# Mutations in a minibinder against a transposase IS200-like domain-containing protein

Target, from Ignavibacteria: MEQIHKCKSIRLKEYDYSQAGWYYITICTKDKMCLFGRVVNGKTILNKIGTIVKKHWEEIPKHFCHVELDEYVVMPNHLHGIIIINNVGVQNFEPQQNKFQHIIPKSLGSIIRAFKSSVTQWCNKNELKYFRWQRNYYEHIIRSKKSLYNIRQYIINNPLKWELDDEYSES

Starting 68-residue binder: MPSRRELEEIVRRAIRLLEEGRYDEAEELLRSYDPDERERMAKILFDYFADGKISQEELERLQRILES

The two are predicted to dock like this:
Amino acid sequence: MEQIHKCKSIRLKEYDYSQAGWYYITICTKDKMCLFGRVVNGKTILNKIGTIVKKHWEEIPKHFCHVELDEYVVMPNHLHGIIIINNVGVQNFEPQQNKFQHIIPKSLGSIIRAFKSSVTQWCNKNELKYFRWQRNYYEHIIRSKKSLYNIRQYIINNPLKWELDDEYSES
Amino acid sequence: MPSRRELEEIVRRAIRLLEEGRYDEAEELLRSYDPDERERMAKILFDYFADGKISQEELERLQRILES
Repeated sequence: MEQIHKCKSIRLKEYDYSQAGWYYITICTKDKMCLFGRVVNGKTILNKIGTIVKKHWEEIPKHFCHVELDEYVVMPNHLHGIIIINNVGVQNFEPQQNKFQHIIPKSLGSIIRAFKSSVTQWCNKNELKYFRWQRNYYEHIIRSKKSLYNIRQYIINNPLKWELDDEYSES
Repeated sequence: MPSRRELEEIVRRAIRLLEEGRYDEAEELLRSYDPDERERMAKILFDYFADGKISQEELERLQRILES
């Protein structure tokens, strides 16, 4: 609960509104180590680190008011998700609200970097210093309803795909 | 060090082979690249799926090769 009211905005005029949109994201662990849990019967079962990853992902909109989340999944060695960056129009940041709590819009890269850092810091403080993210992340802007549907289905079906791939690798 | 454009051409070649049913040739092509190059190609491949240029089945078949 300590981060609920930490949004600050310096200047809305400096925000690059061209970054609004729906973004598909993939973030992997270093060396694709299975640090978040496992898949059993087509369903993910998250361990402690995986549960923290899920919690911190779900909390992103609490720290970035222009951000919404769509479908996501935490897999044993990676996360897929859809982040929605909204335009920060006048109605979202009216002048009287800017006087008391300033919300600074962040780029997609800054949002993902903050998320990755928060998980890493938690792991370091909890004696899990072996946890590392893969450098960078994959992003793709979603530009059509058909693409959105396909990507949502890909995310939803990821645990089943994971289990089927394990069956193939055993052959 | 192949550029993104060079890796994209390789991905397009693999897709063509897959669509022609030449799965062994697509596998041989992609396996000739090192793990770092294959990871870069996997990202390019997903771009194609996300843009609707290939089906999910095509994506998954080539992903298995690139990620093996």

In the starting model, binder helices 3 and 4 lay against target Tyr24, Tyr138 and His140, all in strands, and a helical stretch from Ser147 to Asp165. Every structure and binding verdict here came from computation rather than experiment.

Each candidate was made from, and compared with, the template, meaning the best design up to that point. Mutated positions always belong to the binder.

## F46V

Binder Phe46, in helix 3, packed against target Tyr24, Tyr138 and Tyr154. Against the template, F46V was predicted to be far weaker and was discarded. It could not be placed reliably on the target, probably because valine was too short to span these tyrosines.

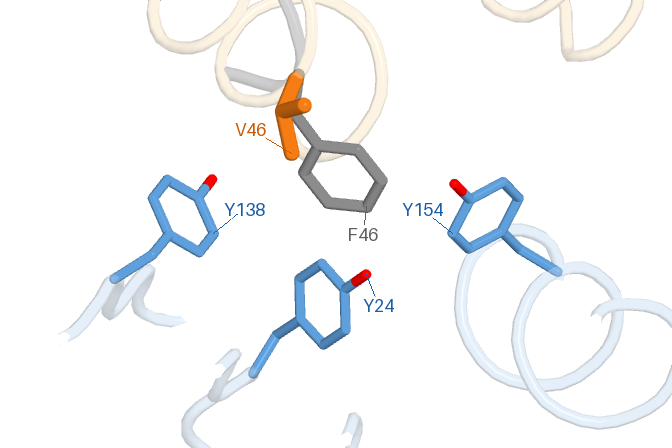
F46V with target Tyr24, Tyr138 and Tyr154; close-ups show the old side chain gray, the new one orange and target residues blue. In every panel, a dashed line is a polar contact in that particular model; the text goes by what most predictions agree on, which may be fewer bonds.

## F49V

A turn further along, Phe49 rested on target Asn150 and Tyr154. Taken on its own, F49V appeared to strongly disfavor predicted binding and was dropped. No dependable pose emerged, suggesting that a small branched side chain could not replace the ring's broad surface.

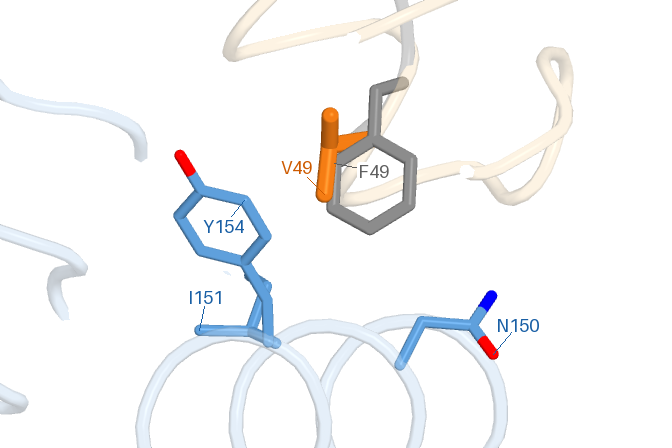
F49V with target Asn150, Ile151 and Tyr154.

## F46M and R64Y

Phe46 lay among the target tyrosines, while Arg64, in helix 4, formed a salt bridge with target Asp165. The predicted call for the pair was reduced binding, and the template stood. The complex became uncertain. Losing either the ring or the charge could have been responsible.

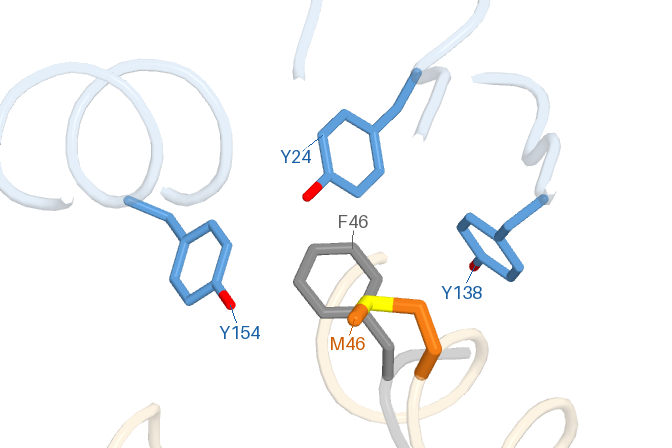
F46M with target Tyr24, Tyr138 and Tyr154.

## A50H

Ala50, in helix 3, packed on target His140 and Ile151, with its backbone hydrogen-bonded to Ser147. Set against the template, A50H was a much weaker binder in the model and was rejected. Its placement was unreliable, plausibly because the imidazole needed more room than this close approach allowed.

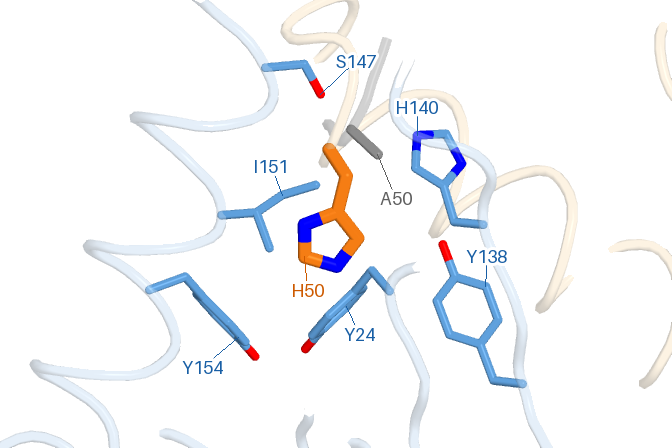
A50H with target Tyr24, Tyr138, His140, Ser147, Ile151 and Tyr154.

## F46D

Here aspartate replaced the Phe46 ring that contacted target Tyr24, Tyr138 and Tyr154. Predicted target engagement was sharply reduced, so phenylalanine stayed. No convincing complex formed. Aspartate probably both removed aromatic packing and put a charge where shedding water was costly.

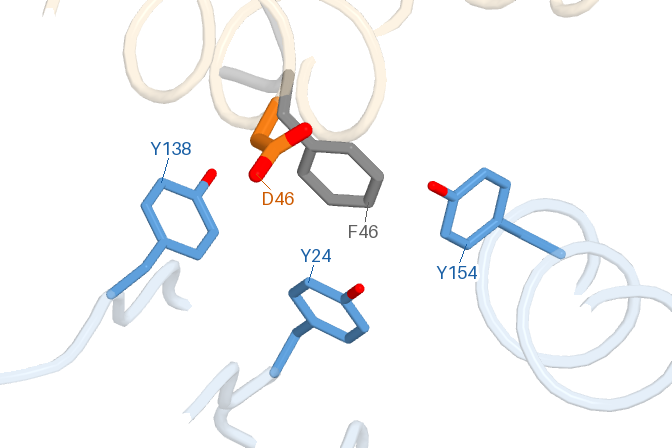
F46D laid onto the template's pose, with target Tyr24, Tyr138 and Tyr154.

## L59Y

Leu59, in helix 4, packed against target Tyr154. Computed binding strength for L59Y seemed lower than for the template, which was kept. The pose was unresolved, but a long, rigid ring may have fitted poorly in the space leucine occupied.

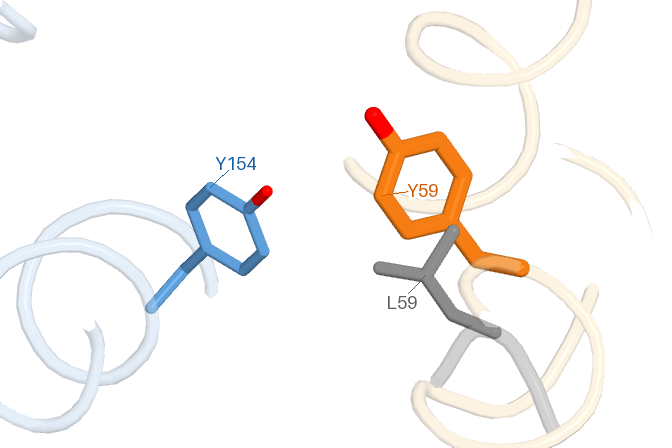
L59Y with target Tyr154.

## D51G, Q63M and E67Y

Asp51, in helix 3, hydrogen-bonded to target His140. In helix 4, Gln63 hydrogen-bonded to target Tyr154 and Glu67 grazed Lys32. Against the template, this combination was predicted to be weaker and was set aside. It had no trustworthy pose. Lost hydrogen bonds or glycine's flexibility might have mattered, but the mutations could not be separated.

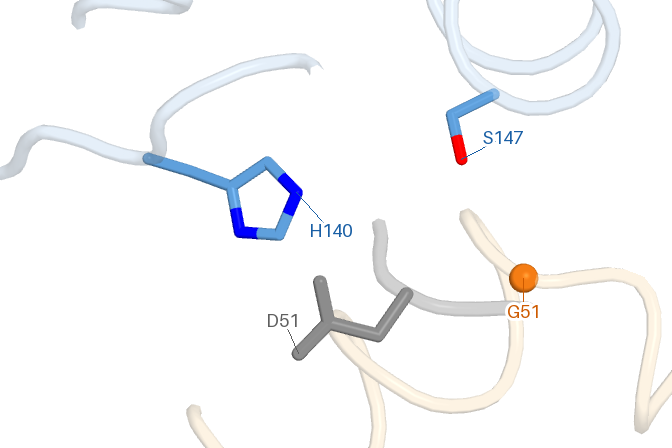
D51G with target His140 and Ser147.

## Q63K

This candidate changed only Gln63, a hydrogen-bond partner of target Tyr154. On its own, Q63K appeared roughly neutral for predicted binding and was not adopted. Lysine made only glancing contact with Tyr154, so the hydrogen bond seemed dispensable in this template.

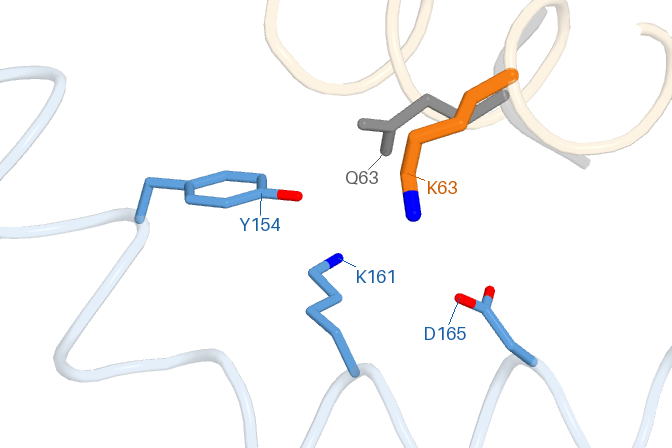
Q63K with target Tyr154, Lys161 and Asp165.

## E39D and R64Q

Glu39, in helix 3, hydrogen-bonded to target Gln134, and Arg64 paired with target Asp165. The predicted call was little change in binding, leaving the template in place. Neither new residue held a persistent target contact. The original polar links may have contributed little because water competed for them.

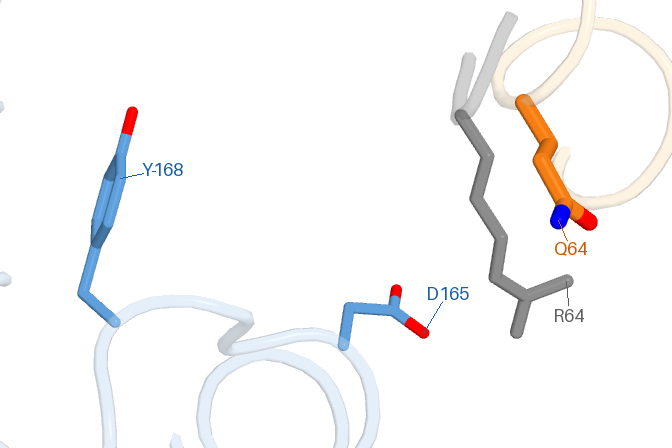
R64Q with target Asp165 and Tyr168.

## E60F

Glu60, in helix 4, packed against target Lys161. Set against the template, E60F was predicted to be a stronger binder, and it became the new template. Phe60 contacted Tyr154 and Asn157 as well as Lys161. Binder Gln56 also gained a hydrogen bond to the Tyr154 backbone, and Gln63 packed on Lys161. The ring probably extended the nonpolar interface, since even lysine offers a hydrocarbon stem to pack against.

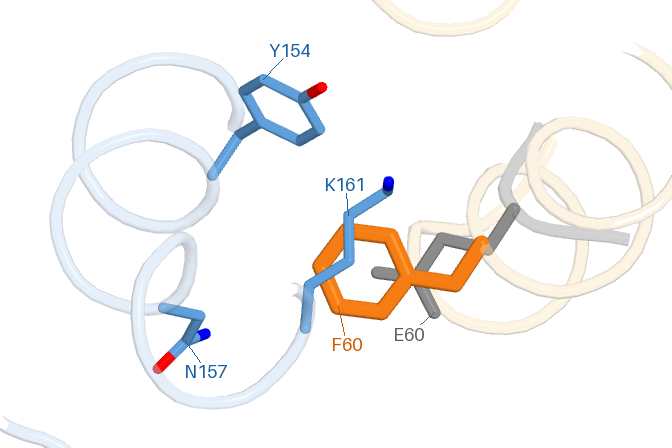
E60F with target Tyr154, Asn157 and Lys161.

## F49L

Leucine replaced Phe49, which lay on target Asn150 and Tyr154. Modelled target engagement fell far below the template's, and the mutation was discarded. Leu49 still touched Tyr154 but exchanged packing on Asn150 for a hydrogen bond from its own backbone.

Nearby, binder Phe46 reached His140, and the backbones of Ala50 and Asp51 bonded to Asn150 and Lys146, respectively. The binder lost the Asp47 bond to Tyr138, Ala50 packing on His140 and the Gln56 bond to the Tyr154 backbone. As with valine, the missing ring was the likely cost.

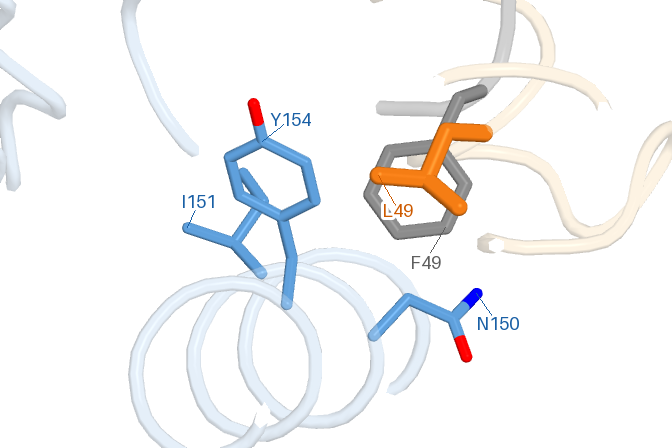
F49L with target Asn150, Ile151 and Tyr154.

## F46L

Phe46 now touched target Ile151 in addition to Tyr24, Tyr138 and Tyr154. Predicted binding strength for F46L seemed far lower than for the template, which was retained. The candidate lacked a reliable pose. Together with the earlier replacements, this suggested that the site needed a flat aromatic shape as well as hydrophobicity.

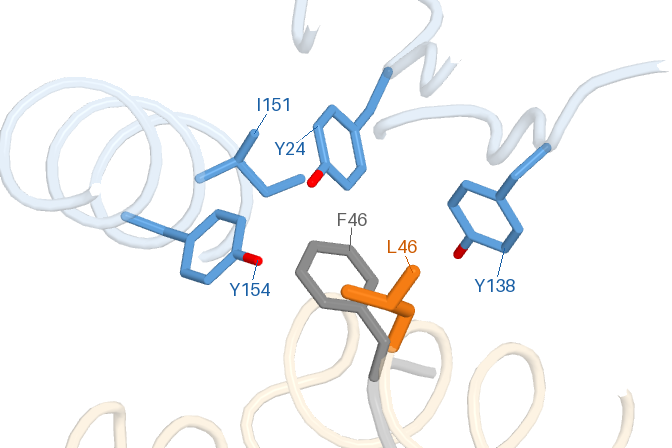
F46L with target Tyr24, Tyr138, Ile151 and Tyr154.

## F49Y

This mutation added a hydroxyl to the Phe49 ring beside target Asn150 and Tyr154. Against the template, F49Y was predicted to be stronger and was carried forward. Tyr49 kept the packing and hydrogen-bonded to the Asn150 backbone. The backbones of binder Tyr49 and Ala50 also bonded to Asn150, while Gln56 lost its bond to the Tyr154 backbone. Unlike valine or leucine, tyrosine preserved the ring, and its hydroxyl probably supplied an extra anchor.

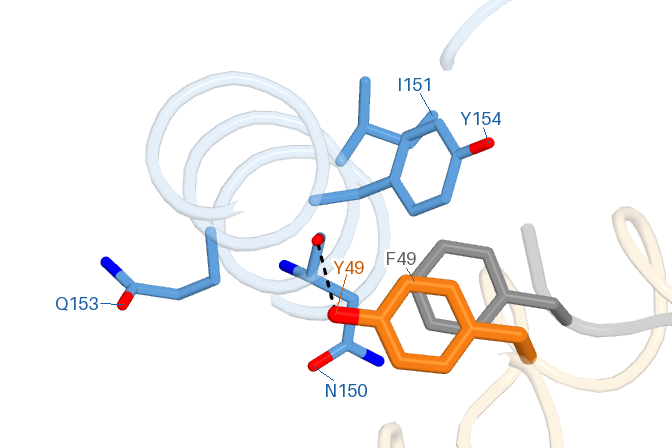
F49Y with target Asn150, Ile151, Gln153 and Tyr154.

## Q56L

Gln56, in helix 4, now packed on and hydrogen-bonded to target Asn157. Taken alone, Q56L appeared to favor predicted binding and joined the template. Leu56 gave up the hydrogen bond but packed on both Asn157 and Tyr154. Covering more of the tyrosine was apparently worth more than the polar link.

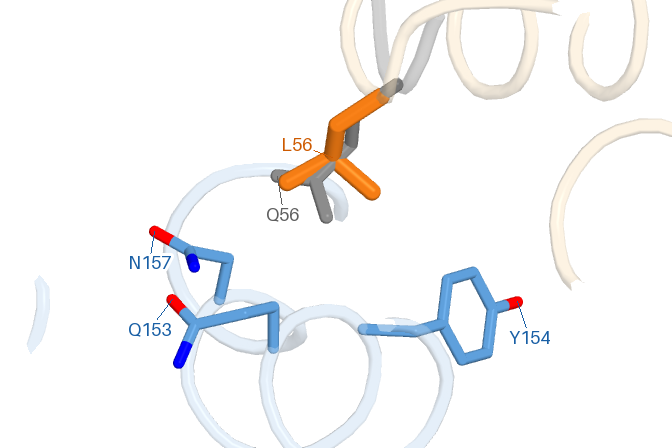
Q56L with target Gln153, Tyr154 and Asn157.

## D47E and L59I

Asp47, in helix 3, hydrogen-bonded to target His140, and Leu59 rested on target Tyr154. The predicted call was enhanced binding, and both mutations were kept. Glu47 only brushed Tyr138 and His140, Ile59 stayed on Tyr154, and binder Phe46 regained packing on Tyr138. These contacts did not clearly explain the gain or assign it to either mutation.

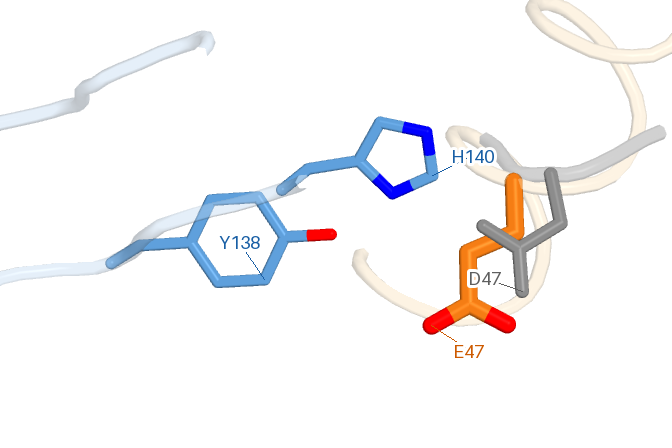
D47E with target Tyr138 and His140.

## E27V, K43H and R64K

Glu27, in helix 2, hydrogen-bonded to target Tyr168. Lys43, in helix 3, packed on target Tyr138, and Arg64 now lay against Asp165 and Tyr168. Set against the template, this candidate was a stronger binder by prediction and replaced it.

Val27 had no lasting target contact, and His43 remained on Tyr138. Lys64 packed on Lys161, Leu164 and Asp165, formed a salt bridge with Asp165 and bonded to the Trp162 backbone. Binder Tyr23 reached Tyr168, Gln63 traded packing on Lys161 for a hydrogen bond, and Glu67 no longer sat near the like charge of Asp165. Better charge pairing may have helped, although no mutation was tested alone.

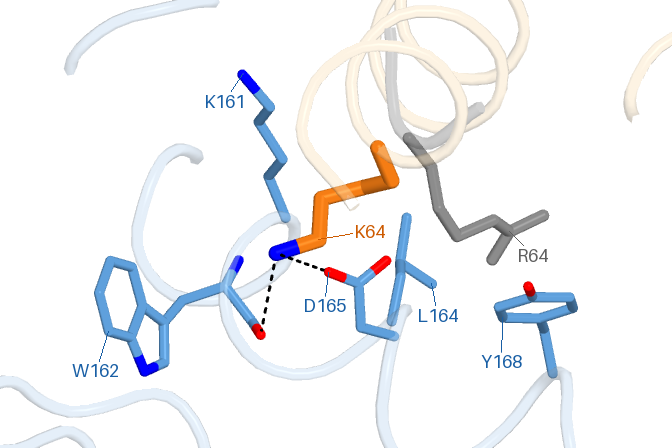
R64K with target Lys161, Trp162, Leu164, Asp165 and Tyr168.

## I59Y

Ile59 packed on target Tyr154. With I59Y, predicted target engagement was greatly reduced, and isoleucine was retained. Tyr59 still touched Tyr154, but binder Tyr23 lost Tyr168, and Gln63 lost its packing on Tyr154 and its bond to Lys161. Consistent with L59Y, the larger ring seemed to displace neighboring contacts.

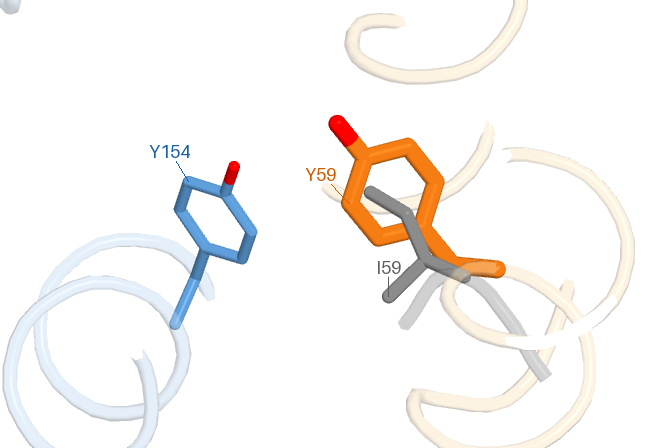
I59Y with target Tyr154.

## R31H

Arg31, in helix 2, had no persistent target contact. Computed binding strength for R31H seemed about level with the template, which remained unchanged. His31 likewise stayed clear of the target, the probable reason it made little difference.

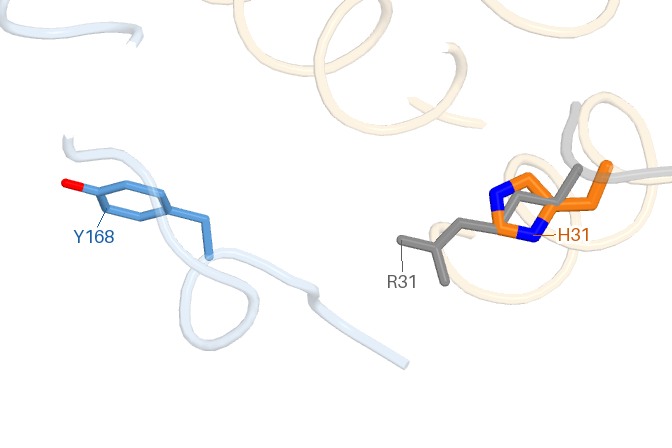
R31H with target Tyr168.

## R31P, A50G and F60D

Arg31 lay off the interface, Ala50 packed on target Ile151 and bonded through its backbone to Asn150, and Phe60 covered Tyr154, Asn157 and Lys161. Against the template, the combination was predicted to be far weaker and was rejected. No credible pose was found. Proline and glycine can destabilize helices, and aspartate removed the ring introduced by E60F, so any of them could have contributed.

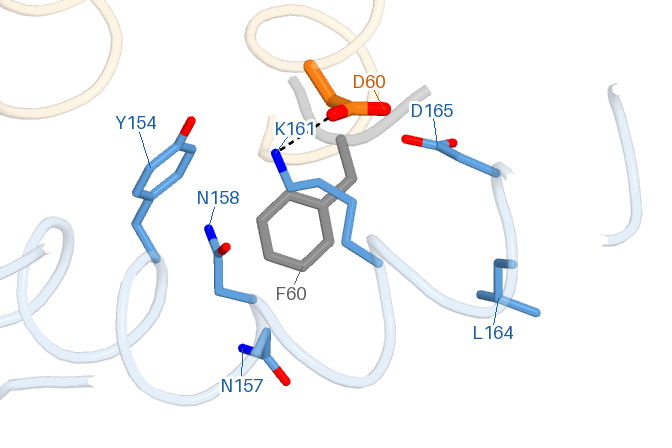
F60D with target Tyr154, Asn157, Asn158, Lys161, Leu164 and Asp165.

## The final design

The best design carried E27V, K43H, D47E, F49Y, Q56L, L59I, E60F and R64K. It was predicted to bind far better than the start, with a confidently modelled interface.

Final sequence: MPSRRELEEIVRRAIRLLEEGRYDEAVELLRSYDPDERERMAHILFEYYADGKISLEEIFRLQKILES

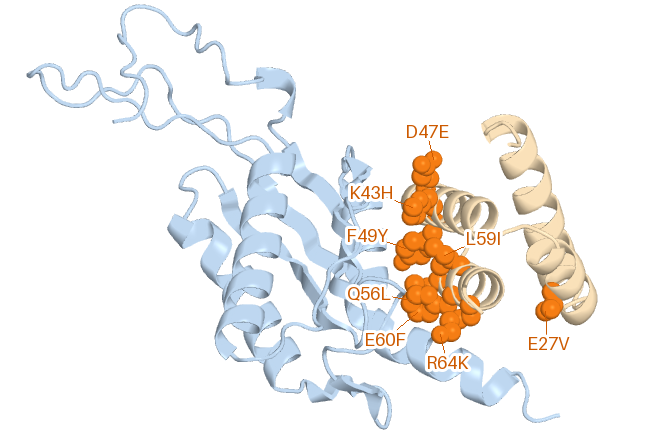
The final complex, with the target pale blue, the binder pale orange and side chains differing from the start as orange spheres.

## What the predictions favored

The predictions favored surrounding target Tyr154 with aromatic and aliphatic side chains. Binder Phe46 bridged it to target Tyr24, Tyr138, His140 and Ile151. Position 49 called for a ring, preferably tyrosine, which also bonded to Asn150. Leu56 and Phe60 extended the packing toward Asn157 and Lys161, improving on polar residues. Position 59 suited leucine or isoleucine, and position 50 suited a small alanine against Ile151.

Around this core, binder His43 and Tyr23 packed on target Tyr138 and Tyr168, respectively. Lys64 paired with target Asp165, Glu67 paired with Lys161, and Gln63 bonded to Tyr154 and Lys161. Evidence for these outer positions was thinner, since most changed only in combination or not at all, and some polar links were lost at little predicted cost.

The predictions argued against nonaromatic residues at 46 and 49, histidine at 50 and tyrosine at 59. Less directly, they cautioned against proline or glycine within the helices and a return to an acidic residue at 60.